Edits to a minibinder against a Vibrionales DUF2835 protein

The target was a DUF2835 domain-containing protein from Vibrionales, possibly a single domain of it.

Target sequence: MKAYTFSMHISYQQFLRHYSGAASNVLVMTDNGLRLQLPASRLRPFLSQLGIRGRFRVTVSESNKLQAIEQIM

Starting minibinder, 79 residues: SEEEDAPVGENGVRVVALSDATDAQLARMEAILRKYERYLRNGGSGMTFTPSEMRVGNMLVGSRRKFLRHVRRRRAARQ

Co-folded model of the target and the binder:
Amino acid sequence: MKAYTFSMHISYQQFLRHYSGAASNVLVMTDNGLRLQLPASRLRPFLSQLGIRGRFRVTVSESNKLQAIEQIM
Amino acid sequence: SEEEDAPVGENGVRVVALSDATDAQLARMEAILRKYERYLRNGGSGMTFTPSEMRVGNMLVGSRRKFLRHVRRRRAARQ
């Protein structure tokens, strides 16, 4: 298993604008300087009327399959 | 750039190191960051972005210090 951490701060309206499509990807930068693309649908559970605001840990298999996303701050 | 819009599949993840970016790509990213910062200072109005620019701008604003540190280290290594 590999883990990555990143911070995301986006308003509700900006999330809808950037990631409204079913096949949209989220683009983030990890704490160690990697550009990470993952399905926007996997972040929608963290979306509220305040948008998404927090720090997240993503766990990925050795074959680059998403295993878990958790908000850690 | 347009590759950032491509789907990664249901559970797929794509990881690209910032160290793999060319000098031209880093310069473009820095320009997008500055444009996005102006957009935010102006209350989120008065500018047009492509979808790719908005995604990159949002990413870089959230990681501003890390990105600019990398750019500075890259420039110093060229000296």

The site centred on the target strands spanning Asn25 to Pro39. The binder's strand paired with target Arg35 and Gln37, the preceding loop reached target Arg42 and Leu66, and the binder's second helix lay across target Leu27 and Met29. None of these binders was made or assayed; all structures and outcomes were computed.

1. Within the binder, Asn11→Glu, Asn58→Met and Lys66→Ser decreased predicted affinity. Asn11 had hydrogen-bonded to target Arg42, Asn58 had grazed target His9 and Ile10, and Lys66 had rested against target Asp31. The mutant could not be placed reliably. Losing a positive charge beside the aspartate may have contributed, but no edit was isolated.

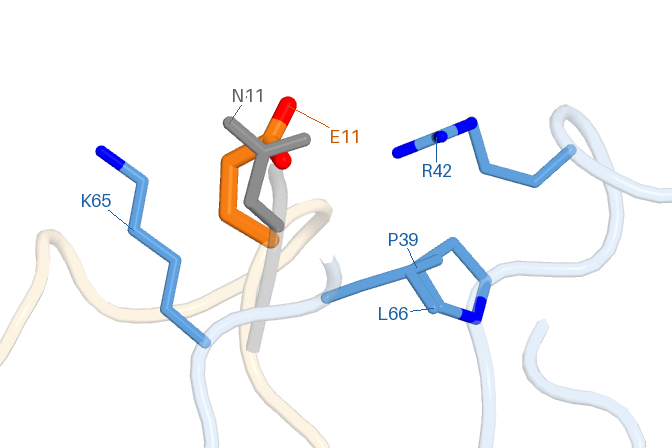
Asn11→Glu, with the old side chain gray, the new one orange, and target Pro39, Arg42, Lys65 and Leu66 blue. Here and below, any dashes link polar atoms that lie close in one sampled model; only those that persist from model to model count as bonds in the text.

2. According to the prediction, Arg14→Asn made the binder worse at holding the target. Arg14 had met target Gln37 through backbone pairing, further hydrogen bonding and packing. The new contacts were uncertain, but asparagine is a poor strand former and may have unsettled the pairing.

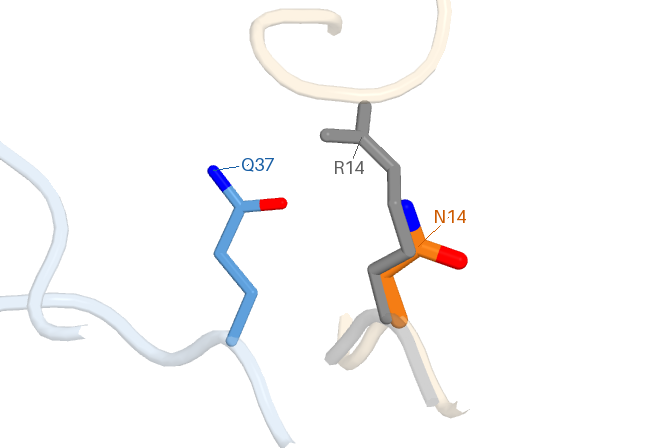
Arg14→Asn beside target Gln37.

3. For the Arg55→Ser mutant, expected binding was about level with the baseline's, and the edit was not kept. Arginine had packed from the second helix against target Tyr19 and Leu27, which serine only brushed, suggesting that this packing was dispensable. Elsewhere, a backbone hydrogen bond to target Asn25 passed from binder Ala6 to Val8.

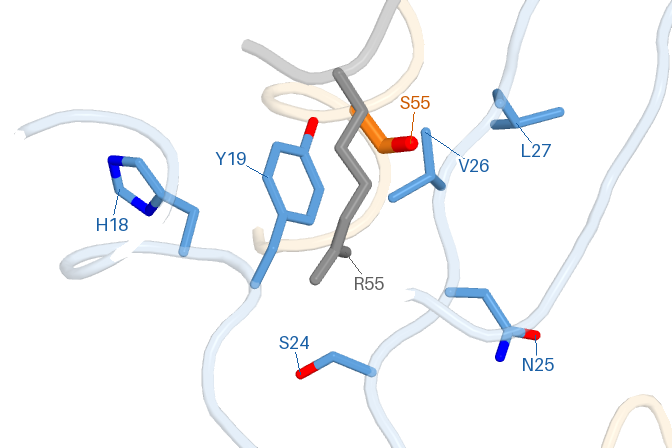
Arg55→Ser near target Tyr19, Asn25, Val26 and Leu27.

4. The takeaway for Val8→Ser, Ala17→Arg and Arg55→Met was that predicted binding deteriorated. Val8 had lain against target Leu38 and Pro39, Ala17 had skimmed target Gly33 to Arg35, and Arg55 had met target Tyr19 and Leu27. No dependable arrangement emerged, so weaker hydrophobic packing by serine remained only a possibility.

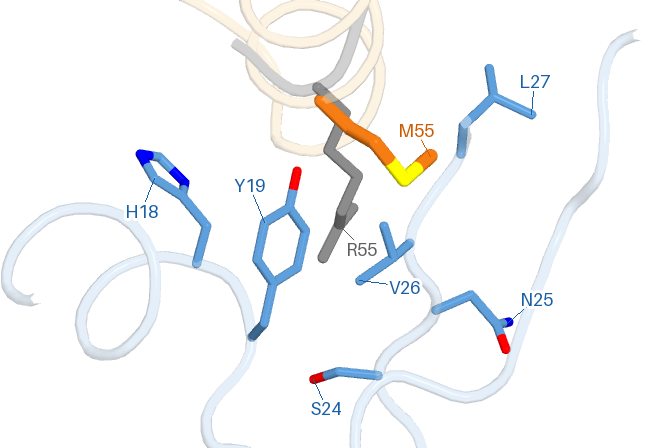
Arg55→Met near target His18, Tyr19 and Leu27.

5. With Asn11→Asp, Ala17→Leu and Leu18→Phe, the complex was predicted to form less readily. Besides altering the partner of target Arg42, these edits added bulk at the strand's end, where Leu18 had touched target Met29 and paired with target Gly33. Crowding was plausible, though the mutant's placement was unresolved.

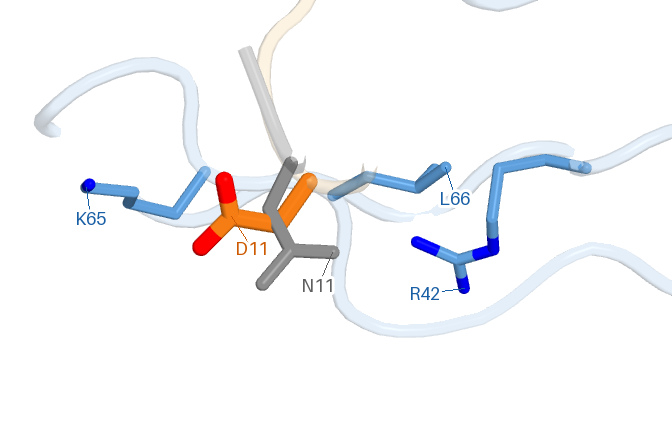
Asn11→Asp with target Arg42, Lys65 and Leu66.

6. Together, Asn11→Leu, Asn58→Ser and Phe67→Leu greatly decreased computed affinity, leaving no trustworthy complex. Leucine's side chain could not replace Asn11's hydrogen bond to target Arg42. However, the marginal Asn58 also changed, and Phe67, which had no persistent target contact, might have supported the binder's fold.

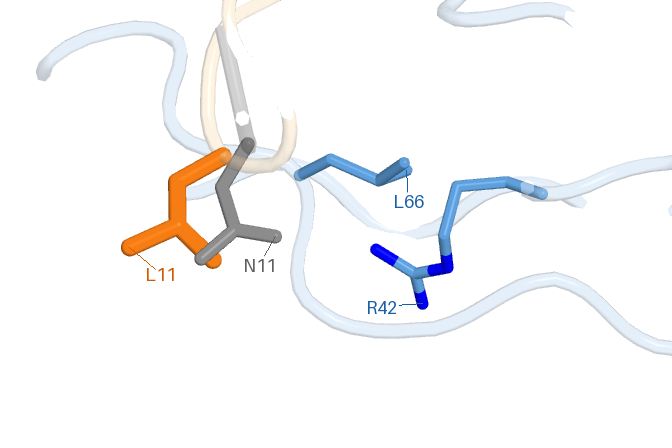
Asn11→Leu with target Arg42 and Leu66.

7. In the prediction, Ser63→Leu made the binder much worse at holding the target. The small serine had sat against target Met29. Leucine's contacts could not be established, but its bulk probably kept the second helix from settling onto that surface.

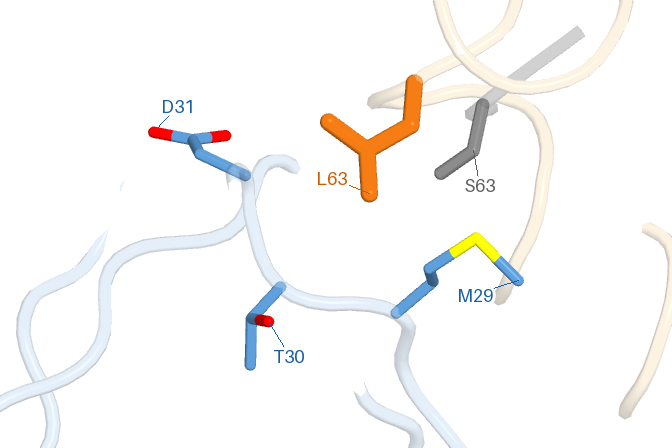
Ser63→Leu facing target Met29, Thr30 and Asp31.

8. For Glu10→Met, Asn11→Pro and Met54→Leu, binding was expected to be weaker than the baseline's. Glu10 had hardly reached target Pro39, while Met54 had leaned on target His18. Asn11 had bonded to both target Arg42 and the backbone of target Leu66. Proline lacks a polar side chain and a backbone NH, a possible cause that the uncertain structure could not confirm.

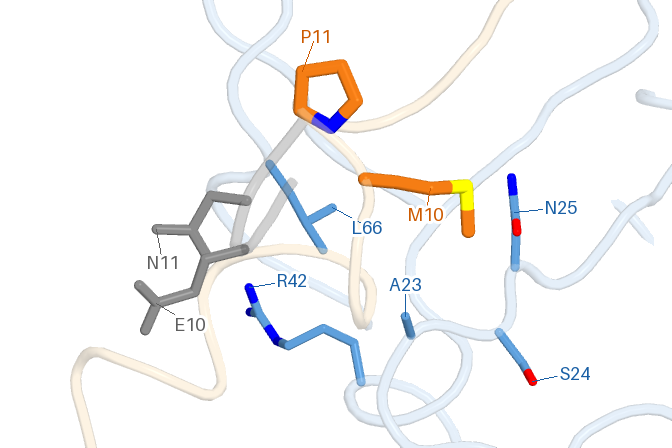
Asn11→Pro and Glu10→Met overlaid on the earlier design's pose, with target Asn25, Arg42 and Leu66.

9. For Val13→Tyr, Val15→Glu and Asn58→Val, the upshot was poorer predicted binding, without a settled placement. Val13 had nestled among target Leu36, Val60 and Leu66, and Val15 against target Tyr4 and Leu34. A large ring and a charge probably suited these hydrophobic patches badly, although their effects were inseparable from the edit at Asn58.

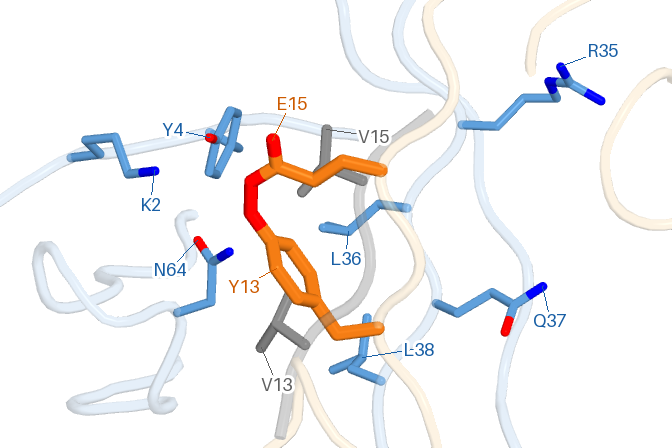
Val13→Tyr and Val15→Glu overlaid on the earlier design's pose, with target Tyr4, Leu36, Leu38 and Asn64.

10. Upon Ala6→Thr, Gly9→Met and Met59→Trp, the modelled complex formed far less readily. In the loop, Ala6's backbone had bonded to target Asn25, and Gly9 had grazed target Pro39. Met59 had fitted against target Leu27, Val28, Met29 and Arg35, where a rigid indole may have been too large. No reliable structure was available to check this.

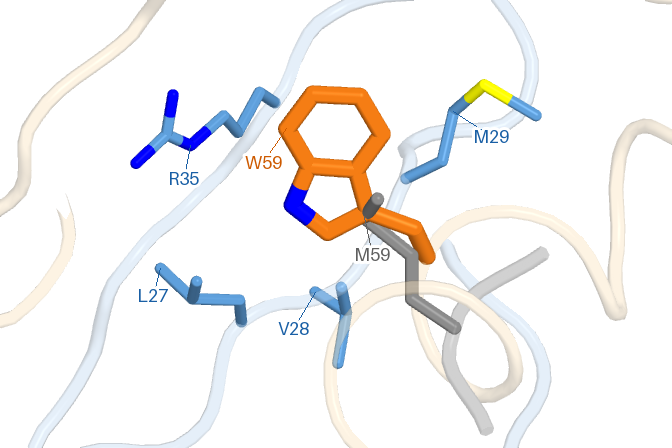
Met59→Trp with target Leu27, Val28, Met29 and Arg35.

11. Within the binder, Gly62→Thr greatly increased predicted affinity, and this mutant became the baseline. Glycine had made no lasting contact, whereas threonine packed against target Ser7. Binder Asn58 gained a hydrogen bond to the target His9 backbone and binder Val15 reached target Leu36, while binder Tyr39 lost its bond to target Arg17. Threonine likely filled a gap, and replacing glycine may also have steadied the helix.

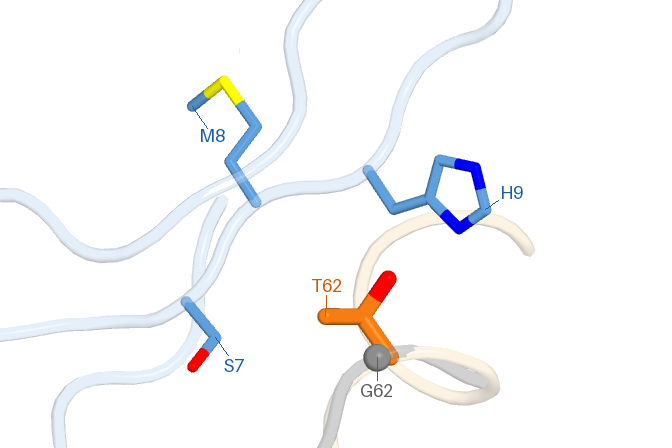
Gly62→Thr beside target Ser7, Met8 and His9.

12. By the prediction, Met29→Val in the binder's first helix made it far worse at holding the target. This methionine had only brushed target Arg35, and valine's position was uncertain, so contacts did not explain the large drop. A branched residue might have disturbed the helix.

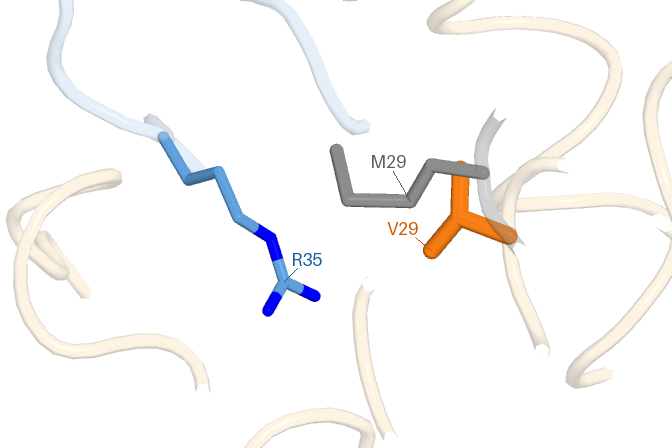
Binder Met29→Val near target Arg35.

13. For Arg14→Tyr, Arg55→Tyr and Asn58→Thr, expected binding was far weaker than the baseline's. All the replaced residues had made hydrogen bonds: Arg14 to target Gln37, Arg55 to the backbone of target His18 and Asn25, and Asn58 to that of target His9. Disturbing them together may have been costly, though the new geometry stayed undefined.

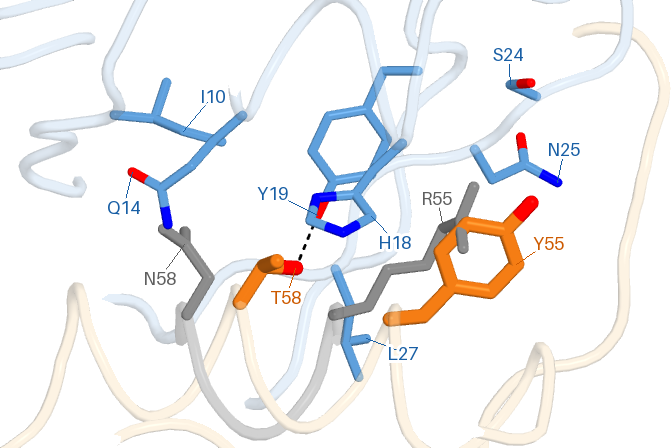
Arg55→Tyr and Asn58→Thr with target Ile10, His18, Tyr19 and Asn25.

14. The takeaway for Val13→Phe, Leu18→His and Ser63→Asp was that computed binding deteriorated sharply. No convincing complex emerged. Phenylalanine may have overfilled Val13's hydrophobic niche, while histidine and aspartate brought more polar groups to positions that had packed against target Met29.

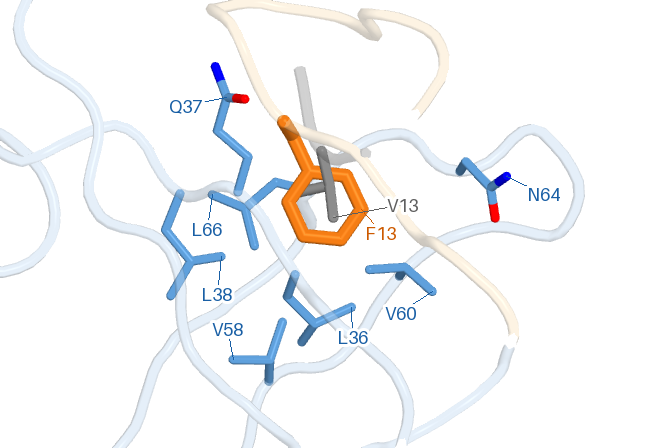
Val13→Phe among target Leu36, Leu38, Val60 and Leu66.

15. With Val15→Ile, Val56→Thr and Ser63→Ala, the complex was predicted to form more readily, and all three joined the baseline. Their partners were unchanged: Ile15 met target Tyr4, Leu34 and Leu36, Thr56 grazed target Leu27, and Ala63 met target Met29. Isoleucine may have filled its patch better, and alanine is small, nonpolar and favorable in helices, but neither was tested alone. Contacts near the binder's N-terminus also shifted.

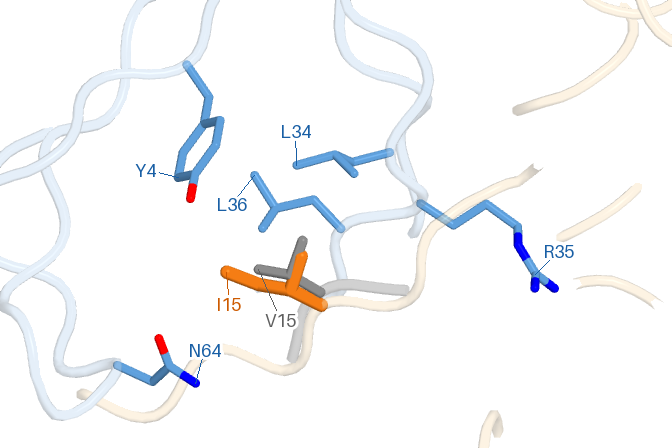
Val15→Ile against target Tyr4, Leu34 and Leu36.

16. Together, Val8→Pro, Val16→Arg and Lys66→Arg increased predicted affinity and were carried forward. Arg66 retained packing against target Met29 and Asp31 and added a hydrogen bond to the latter's backbone, a possible source of the gain. Arg16 preserved valine's pairing and packing with target Arg35. Pro8 gave up target Asn25, Leu38 and Pro39 and merely skimmed target Lys65. Binder Glu4, Ala6 and Pro7 lost contacts too, suggesting that this stretch was not essential.

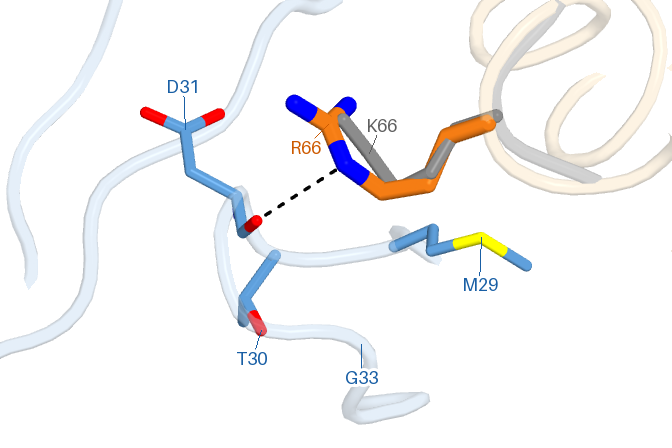
Lys66→Arg with target Met29, Thr30, Asp31 and Gly33.

17. According to the prediction, Arg14→Gln left the binder about as good at holding the target, and the baseline stood. Arginine's contact here was backbone pairing with target Gln37, which glutamine preserved. Alongside the asparagine result, this suggested that suiting the strand mattered more than charge.

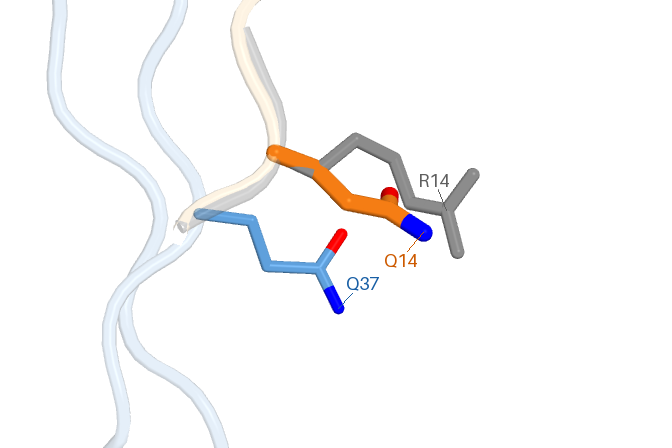
Arg14→Gln beside target Gln37.

The best design was mutant 16, predicted to bind far better than the start. It carried Val8→Pro, Val15→Ile, Val16→Arg, Val56→Thr, Gly62→Thr, Ser63→Ala and Lys66→Arg.

Final sequence: SEEEDAPPGENGVRIRALSDATDAQLARMEAILRKYERYLRNGGSGMTFTPSEMRTGNMLVTARRRFLRHVRRRRAARQ

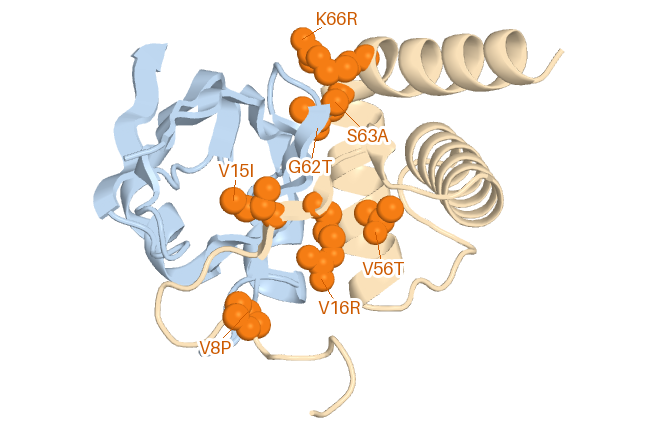
The final complex, with the target pale blue, the binder pale orange and side chains that differ from the start as orange spheres.

The predictions favored a binder whose positions 11 to 18 paired with the target backbone, with asparagine at 11 for target Arg42, aliphatic side chains at 13, 15 and 18, and strand-compatible residues at 14 and 16. On the second helix, they favored Asn58 for the target His9 backbone, flexible Met59, threonine over glycine at 62, a small residue at 63 and arginine at 66 beside target Asp31. Single edits argued against asparagine at binder position 14, valine at 29 and leucine at 63. Combined edits argued, less conclusively, against replacing Asn11, placing aromatic rings at 13, 18 or 59, or putting negative charges at 15 or 63.